# A nanobody against a Spirosoma DUF2283 protein

The surface covered by this nanobody was a largely hydrophobic patch, formed by helix and strand side chains and bordered by polar residues. It belonged to a DUF2283 domain-containing protein from Spirosoma, of which the sequence shown may be one domain.

Target: MIKIHYDDKYEYYLSYFEGIPVKILRDRKTGEILFDAGSVAECLGYESTQAMMSDDQVLDTINQHTQETGTTPLRRI

Starting nanobody: QVQLVETGGGLVQAGGSLRLSCATSGFTGIGYSMGWYRQAPGKERELVASIIFVIGTNYADSVKGRFTISRDNAKNTISLEMNSLKPDDTAVYYCNIKIGRGGRYNNWGQGTQVTVSS

A model of the two together, with the target as the first chain:
């Protein structure tokens, strides 16, 4: 991972999955890791972030992750 | 060719435990979704547990707290730990991997029977 930016809340990193750049956020207070929703949508082959977020299996998985951890796995940048 | 081989099924008494394993091979790249489904006689195949790349895991309500899905990328295996088994868990369990853009290539194993006696 390559650190590319930070602000008051997050550190921003770039990593690559199958040659596709994925932006990753680290919450500076908690250390929790979130993934840029647009980057993940591209990796998974969705036409858009909205298309990915409209997939019921994706939504159910996000909801279950959030219920278990108290945080969402994805963030729109 | 993508190959999925399930092992670990069998007969177990209610309250018992089983661990299913799925050996995966024959593909490269990111698995969009990896999971376990089951089908009991006369019923439709239903999702038991899945892992979606980066997003997390999802469990059917009927198995939450009892089953745990895991992935070992070094061994190319997907596992389902099943505890506190009930007769209603009796089914053929199938390993599933969706690969390619948008998960368009859906791949299934041949299934392993799990039978839970009372």
């Amino acid at each position: 991972m390559i650190k590319i930016h930070y602000d008051d809340k997050y550190e921003y990193y770039l990593s690559y999955f199958e040659g596709i750049p994925v932006k990753i956020l680290r919450d500076r207070k908690t250390g929790e890791i979130l993934f840029d929703a647009g980057s993940v949508a591209e990796c998974l082959g969705y036409e858009s972030t909205q298309a990915m977020m409209s997939d019921d299996q994706v939504l159910d998985t996000i909801n279950q992750h959030t219920q278990e951890t108290g945080t969402t796995p994805l963030r729109r940048i | 060719q993508v190959q999925l081989v399930e092992t670990g099924g069998g007969l177990v008494q209610a309250g018992g435990s089983l661990r299913l394993s799925c050996a995966t091979s024959g593909f490269t790249g990111i698995g969009y979704s990896m999971g376990w489904y089951r089908q009991a006689p006369g019923k439709e195949r239903e999702l038991v547990a899945s892992i979606i790349f980066v997003i997390g895991t999802n469990y059917a309500d009927s198995v939450k707290g009892r089953f745990t899905i895991s992935r070992d990328n070094a061994k190319n295996t997907i596992s389902l730990e099943m505890n506190s088994l009930k007769p209603d868990d009796t089914a053929v369990y199938y390993c599933n991997i969706k690969i390619g853009r948008g998960g368009r290539y859906n791949n299934w194993g041949q299934g392993t029977q799990v039978t839970v006696s009372s």

Residues are numbered sequentially along each chain, without an antibody numbering scheme. All structures and effects on binding were computed by prediction, and none was measured.

At the start, the binder's CDR2 loop lay across the target's Phe17, Phe35, Val40 and Leu44 and reached the helix carrying Gln57, Asp60, Thr61 and Gln64. CDR1 met the target's Glu18, Leu44, Tyr46 and Asp55, and CDR3 touched its Leu44 and Gly45. Each trial edited the baseline, meaning the best design so far, and was compared with it.

## 1. Positions 54 and 57

Two CDR2 edits came together: valine 54 to leucine and threonine 57 to valine. Val54 had packed against the target's Phe35 and Val40, while Thr57 only grazed its Thr61, Gln64 and Glu68.

The variant scored far above the starting design and became the baseline. Leu54 kept both contacts and added the target's Phe17 and Val22, Val57 stayed peripheral, and the binder's framework Lys64 met the target's Gln64. Leucine's longer reach plausibly filled the hydrophobic patch better, though this trial could not separate the edits.

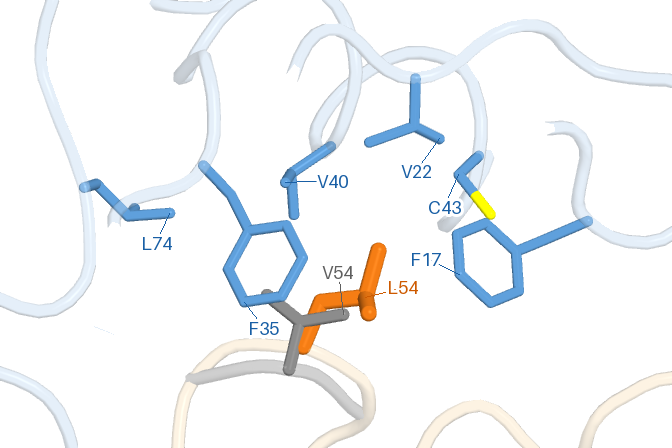
Valine 54 to leucine, with the old side chain in gray, the new one in orange, and target residues including Phe17, Val22, Phe35 and Val40 in blue. Here and below, any dashes link polar atoms that lie close in one sampled model; the text follows the consensus of the predictions, so the two can differ.

## 2. Position 50

The edit was serine 50 to histidine, in CDR2. The serine had just brushed the target's Gln57.

The variant ranked level with the baseline and was not kept. His50 packed against the target's Gln57 and hydrogen-bonded to its Thr61. The new bond may only have repaid the cost of stripping water from polar groups.

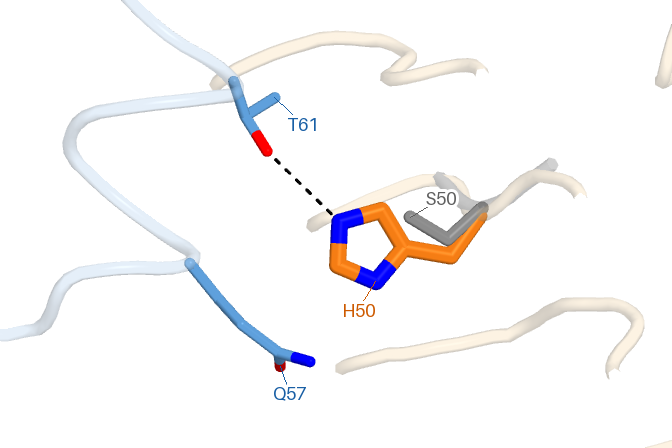
Serine 50 to histidine, beside the target's Gln57 and Thr61.

## 3. Positions 30 and 54

This trial combined isoleucine 30 to tyrosine, in CDR1, with leucine 54 to tryptophan. Ile30 had rested on the target's Phe17 and Glu18, and Leu54 on its Phe17, Val22, Phe35 and Val40.

The pair ranked lower and was dropped. Tyr30 retained only Phe17. Trp54 exchanged Val22 for the target's Cys43 and Leu44, both of which the binder's Phe53 lost. The large indole may have crowded its neighbour, but either edit could have been responsible.

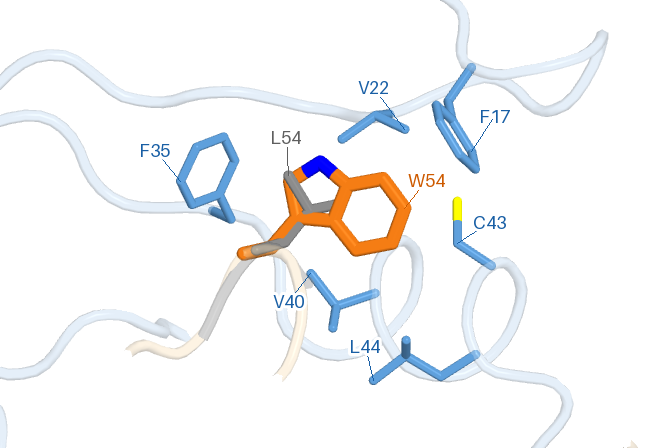
Leucine 54 to tryptophan, among the target's Phe17, Val22, Phe35, Val40, Cys43 and Leu44.

## 4. Position 57

The binder's valine 57 was changed to glutamine. The valine had made only glancing contact with the target's Thr61 and Gln64.

The ranking hardly moved, so valine stayed. Glutamine grazed the same two residues, and its amide apparently found no useful partner.

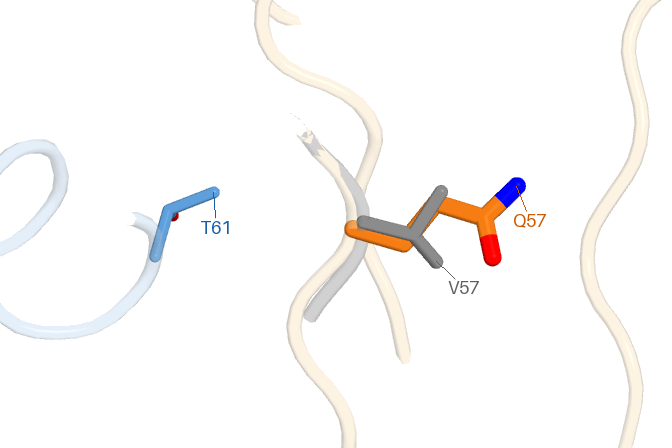
Valine 57 to glutamine, near the target's Thr61.

## 5. Positions 30 and 58

Isoleucine 30 to tyrosine returned, now with asparagine 58 to arginine in CDR2. Ile30 had contacted the target's Phe17 and Glu18, while Asn58 packed against its Thr61 and hydrogen-bonded to its Gln64.

This combination scored above the baseline, and both edits were carried forward. Tyr30 kept both contacts and added a backbone hydrogen bond to Glu18. Arg58 lay along the target's Gln57, Thr61 and Gln64 and formed a salt bridge with its Asp60. The binder's Tyr32 also replaced its Lys98 as hydrogen-bond partner of the target's Gln57. Charge pairing was a plausible contributor, although neither edit was tested alone.

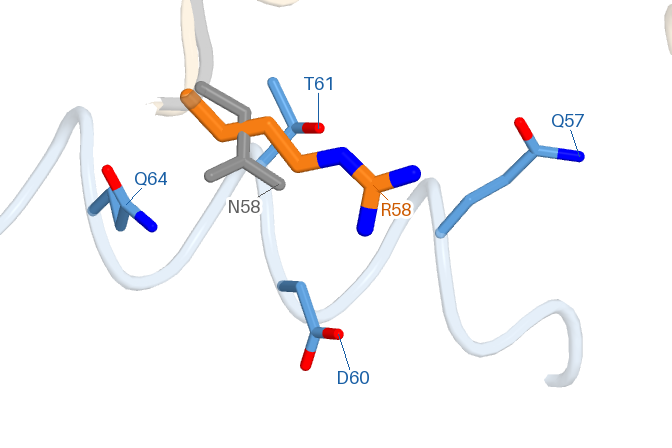
Asparagine 58 to arginine, with the target's Gln57, Asp60, Thr61 and Gln64.

## 6. Position 29

In CDR1, glycine 29 was changed to serine. The glycine had sat at the fringe of the target's Glu18.

The serine variant scored below the baseline and was discarded. Ser29 hydrogen-bonded to Glu18, but the binder's Tyr32 stopped packing against the target's Gln57. Glycine may have allowed a loop shape worth more than the added bond.

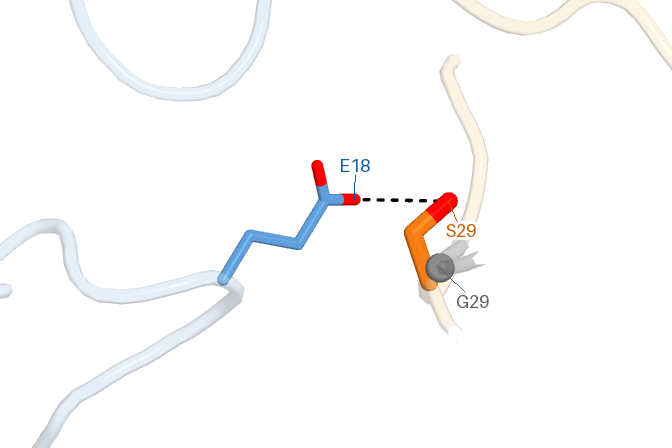
Glycine 29 to serine, next to the target's Glu18.

## 7. Position 58

The edit was arginine 58 to lysine. Arg58 had bridged to the target's Asp60 and packed along its Gln57, Thr61 and Gln64.

Lysine ranked lower, and arginine remained. Lys58 touched Asp60 and Gln64 without a salt bridge, and the binder's Tyr32 lost its packing on the target's Gln57. Positive charge alone seemed insufficient: arginine's longer, flat-ended side chain probably suited this helix face better.

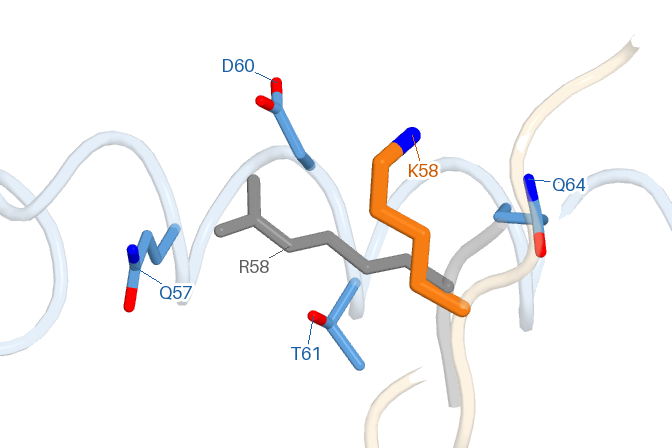
Arginine 58 to lysine, facing the target's Gln57, Asp60, Thr61 and Gln64.

## 8. Positions 54 and 59

Leucine 54 to glutamine was paired with tyrosine 59 to alanine, both in CDR2. Leu54 had nestled among the target's Phe17, Phe35, Val40 and Cys43, and Tyr59 had made a backbone hydrogen bond to its Gln64.

The design fell far below the baseline and was set aside. The binder adopted a different pose, with Gln54 hydrogen-bonding to the target's His65 and packing against its Pro73, and Ala59 making no consistent contact. A polar amide likely suited the hydrophobic patch poorly, though losing the tyrosine may also have mattered.

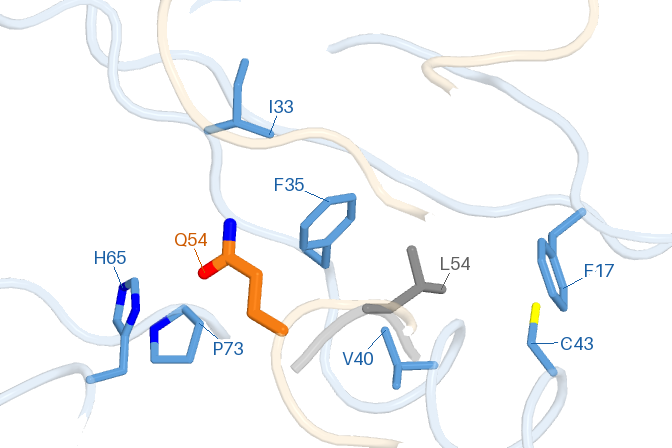
Leucine 54 to glutamine, with target residues including Phe17, Phe35, Val40, His65 and Pro73.

## 9. Positions 52 and 98

The edits were isoleucine 52 to asparagine in CDR2 and lysine 98 to leucine in CDR3. Ile52 had packed against the target's Gln57 and Thr61, while Lys98 only skimmed that same Gln57.

The variant ranked far lower, leaving the baseline in place. The prediction gave no reliable placement of the binder, so new contacts could not be read. Losing nonpolar packing at 52 was one possible cause, inseparable from the change at 98.

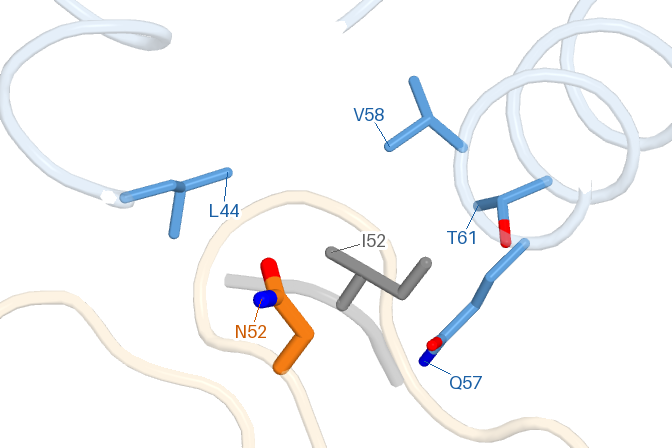
Isoleucine 52 to asparagine, with the target's Leu44, Gln57, Val58 and Thr61.

## 10. Position 102

In CDR3, glycine 102 was changed to phenylalanine. The glycine's backbone had hydrogen-bonded to the backbone of the target's Leu44.

Phenylalanine scored below glycine and was not adopted. Phe102 packed against the target's Gly45, and the Leu44 bond disappeared. The binder's Arg101 gained contacts, but its Tyr32 and Ile52 both lost hold of the target's Gln57. Accommodating the ring seemed to shift the interface.

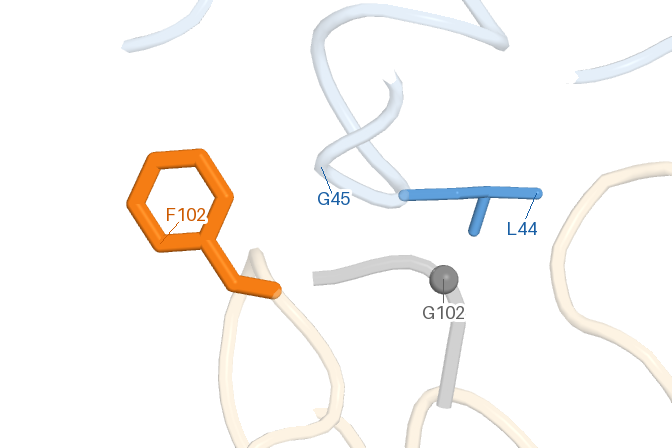
Glycine 102 to phenylalanine, by the target's Leu44 and Gly45, with the old binder laid onto the new pose.

## 11. Positions 53 and 102

Phenylalanine 53 to isoleucine, in CDR2, accompanied glycine 102 to tryptophan. Phe53 had spanned the target's Phe17 and Leu44, and Gly102 had made the backbone bond to Leu44.

Together they ranked lower, and neither was kept. Ile53 reached only Phe17, and Trp102 found no stable partner. The binder's Tyr30 lost its bond to the target's Glu18, and its Tyr32 left the target's Tyr46. Both edited positions had let go of Leu44, so either could have contributed.

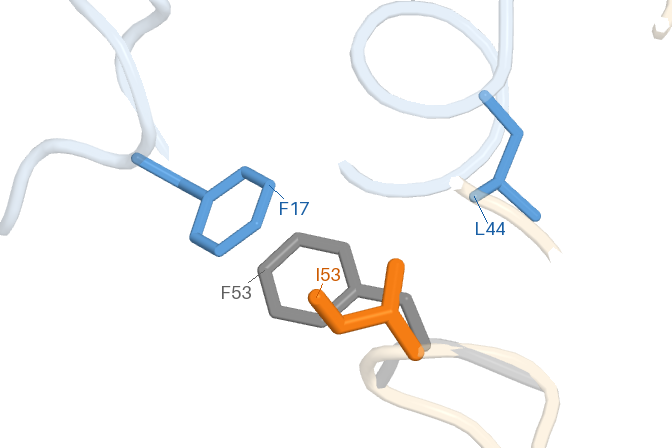
Phenylalanine 53 to isoleucine, beside the target's Phe17 and Leu44.

## 12. Position 54

Leucine 54 to valine restored the starting residue. The leucine had been touching the target's Phe17, Phe35, Val40 and Cys43.

The reversion scored far below the baseline, so leucine stayed. Val54 reached only Phe35 and Val40, and the binder's Tyr32 lost its hold on the target's Gln57. This single edit supported leucine as the main source of the gain in trial 1, probably because valine was one carbon too short.

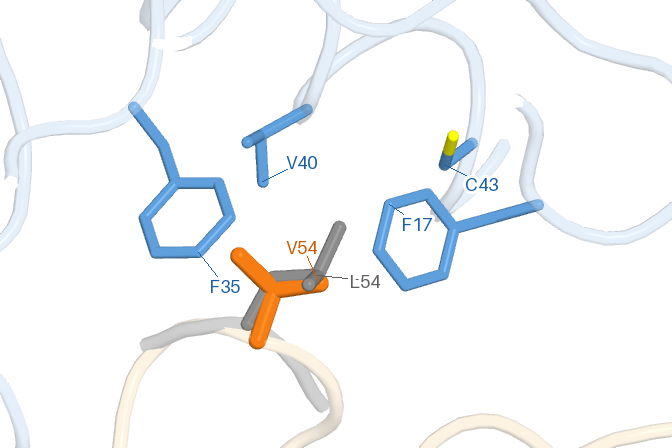
Leucine 54 to valine, among the target's Phe17, Phe35, Val40 and Cys43.

## 13. Positions 54 and 57

Leucine 54 to phenylalanine came with valine 57 to glutamine. Leu54 had contacted the target's Phe17, Phe35, Val40 and Cys43, while Val57 brushed its Thr61, Gln64 and His65.

This design ranked lower and was dropped. Phe54 kept all four partners and the binder's new glutamine stayed peripheral, but the binder's Phe53 lost the target's Leu44 and its Tyr32 lost the target's Gln57. Since the glutamine edit had been neutral on an earlier baseline, crowding by the ring was the likelier cause.

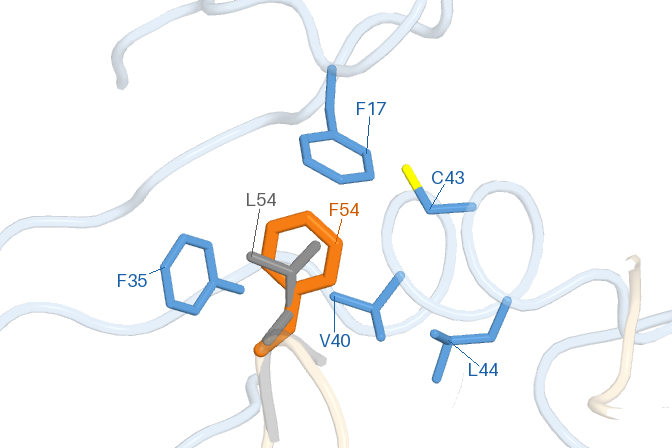
Leucine 54 to phenylalanine, with the target's Phe17, Phe35, Val40, Cys43 and Leu44.

## 14. Position 102

The edit was glycine 102 to lysine. Gly102 had held the target's Leu44 through a hydrogen bond between backbones.

Lysine ranked higher, giving a new baseline. Lys102 preserved that bond and added packing against the target's Tyr46. Unlike the aromatic rings tried here, its slender, flexible chain could apparently find a contact without displacing the backbone.

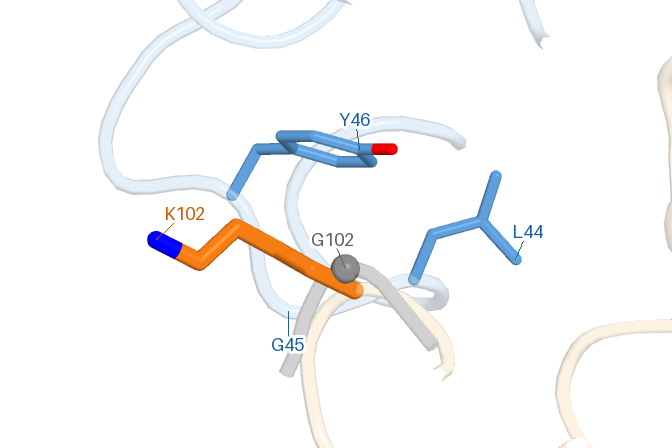
Glycine 102 to lysine, alongside the target's Leu44, Gly45 and Tyr46.

## 15. Position 53

Phenylalanine 53 was changed to aspartate. Its ring had lain against the target's Phe17 and Leu44.

The variant scored far below the baseline and was discarded. Asp53 touched only Phe17, and the binder's Leu54 lost the target's Val22. A short, charged side chain probably both covered less of the hydrophobic surface and was costly to bury there.

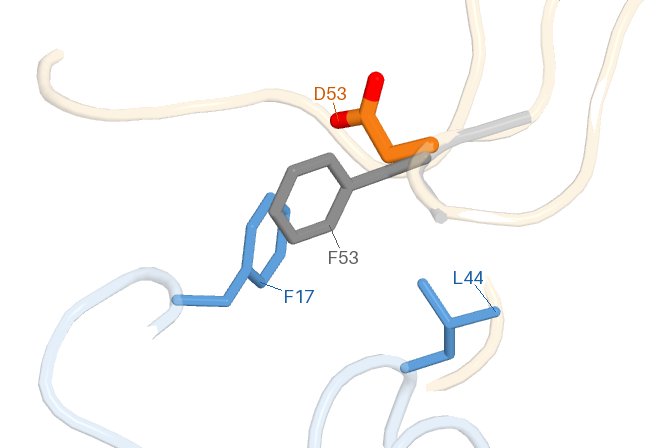
Phenylalanine 53 to aspartate, near the target's Phe17 and Leu44.

## 16. Positions 32 and 54

Tyrosine 32 to phenylalanine, in CDR1, was combined with leucine 54 to glycine. Tyr32 had packed against the target's Leu44, Tyr46 and Gln57, hydrogen-bonding to the latter two. Leu54 had contacted the target's Phe17, Val22, Phe35, Val40 and Cys43.

The pair ranked far lower and was not retained. Phe32 kept the packing but lost both hydrogen bonds, and Gly54 made only faint contacts. Given the result with valine, emptying position 54 could have explained the drop, so the value of the tyrosine hydroxyl remained uncertain.

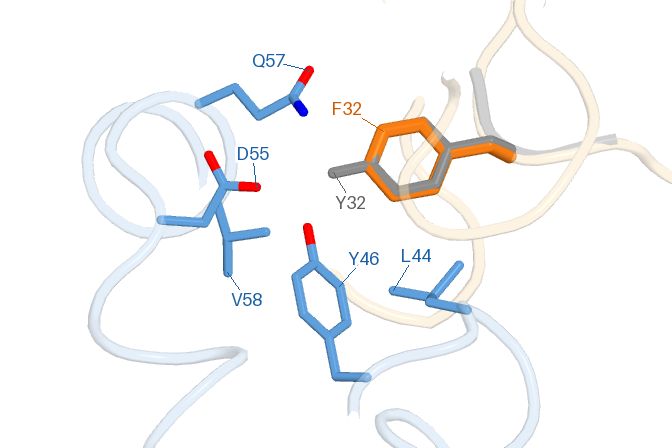
Tyrosine 32 to phenylalanine, with target residues including Leu44, Tyr46 and Gln57.

## 17. Position 56

In CDR2, glycine 56 was changed to histidine. The glycine had lightly touched the target's Thr61.

Histidine scored far below the baseline, and glycine stayed. No trustworthy pose emerged to explain the drop. There may have been no room for the ring, or the loop may have needed backbone angles that favor glycine.

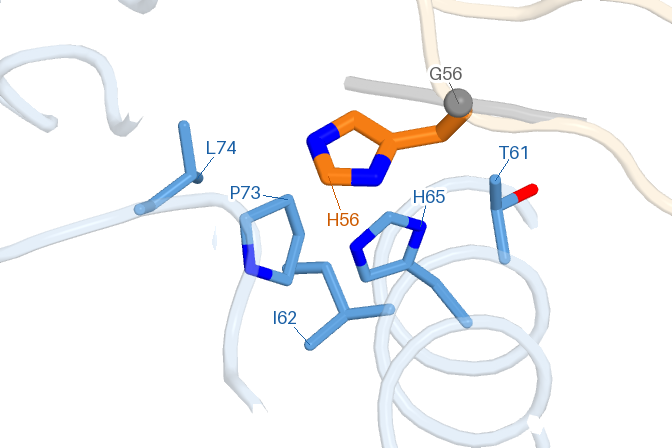
Glycine 56 to histidine, laid onto the earlier design's pose near the target's Thr61, Ile62, His65, Pro73 and Leu74.

## 18. Position 57

The edit was valine 57 to alanine. The valine had only skirted the target's Thr61 and Gln64.

Alanine scored above the baseline and was kept. Ala57 grazed the same residues plus the target's His65, while the binder's Ile55 gained packing against the target's Ile62. A smaller side chain may have let the loop settle closer, but its own faint contacts did not explain the gain.

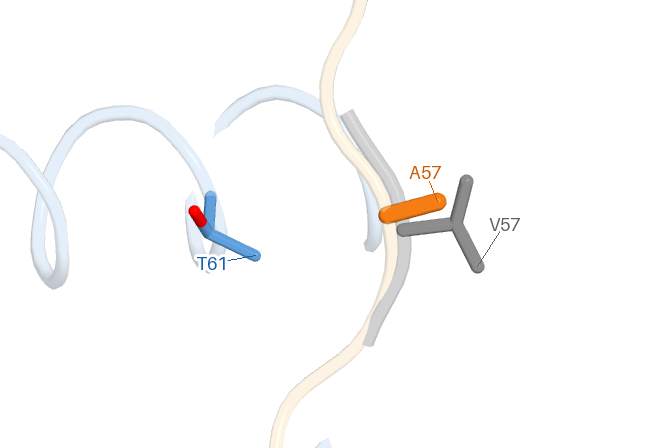
Valine 57 to alanine, near the target's Thr61.

## The resulting design

The best design overall came from trial 18. It ranked far higher than the start, and its interface was predicted with confidence. Its changed residues were Tyr30, Leu54, Ala57, Arg58 and Lys102.

Final nanobody: QVQLVETGGGLVQAGGSLRLSCATSGFTGYGYSMGWYRQAPGKERELVASIIFLIGARYADSVKGRFTISRDNAKNTISLEMNSLKPDDTAVYYCNIKIGRKGRYNNWGQGTQVTVSS

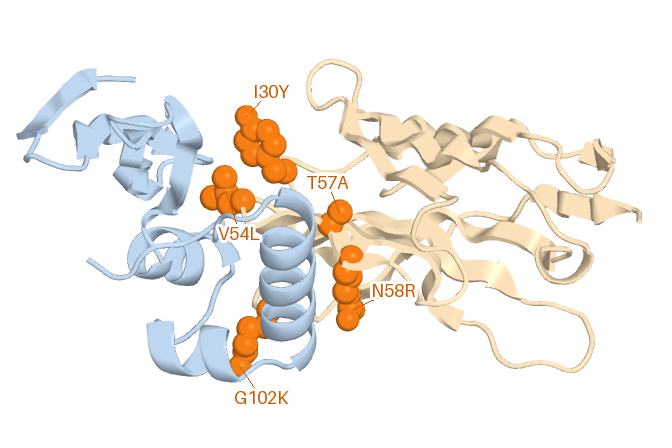
The final complex, with the target in pale blue, the binder in pale orange and the side chains that differ from the start as orange spheres.

## What this target wants from a binder

The predictions favored a hydrophobic CDR2 centre of the right shape. Leucine at 54 fitted the target's Phe17, Val22, Phe35, Val40 and Cys43, and phenylalanine at 53 spanned its Phe17 and Leu44. The binder's Ile52 and Ile55 extended this packing, though neither was varied alone.

Around that centre, the predictions favored arginine at 58 opposite the target's Asp60, a small alanine at 57, and lysine at 102, which kept the backbone bond to the target's Leu44 while reaching its Tyr46. The binder's Tyr30 met the target's Phe17 and Glu18, and its Tyr32 bonded to the target's Tyr46 and Gln57, but their individual contributions were not isolated.

The predictions disfavored aspartate at 53, valine at 54, lysine at 58, aromatic rings at 102, and the replacements tried for Gly29 and Gly56. Aromatic, polar or glycine residues at 54 also fared poorly, although always alongside another edit. New contacts were favored mainly when the existing core packing and hydrogen bonds survived beside them.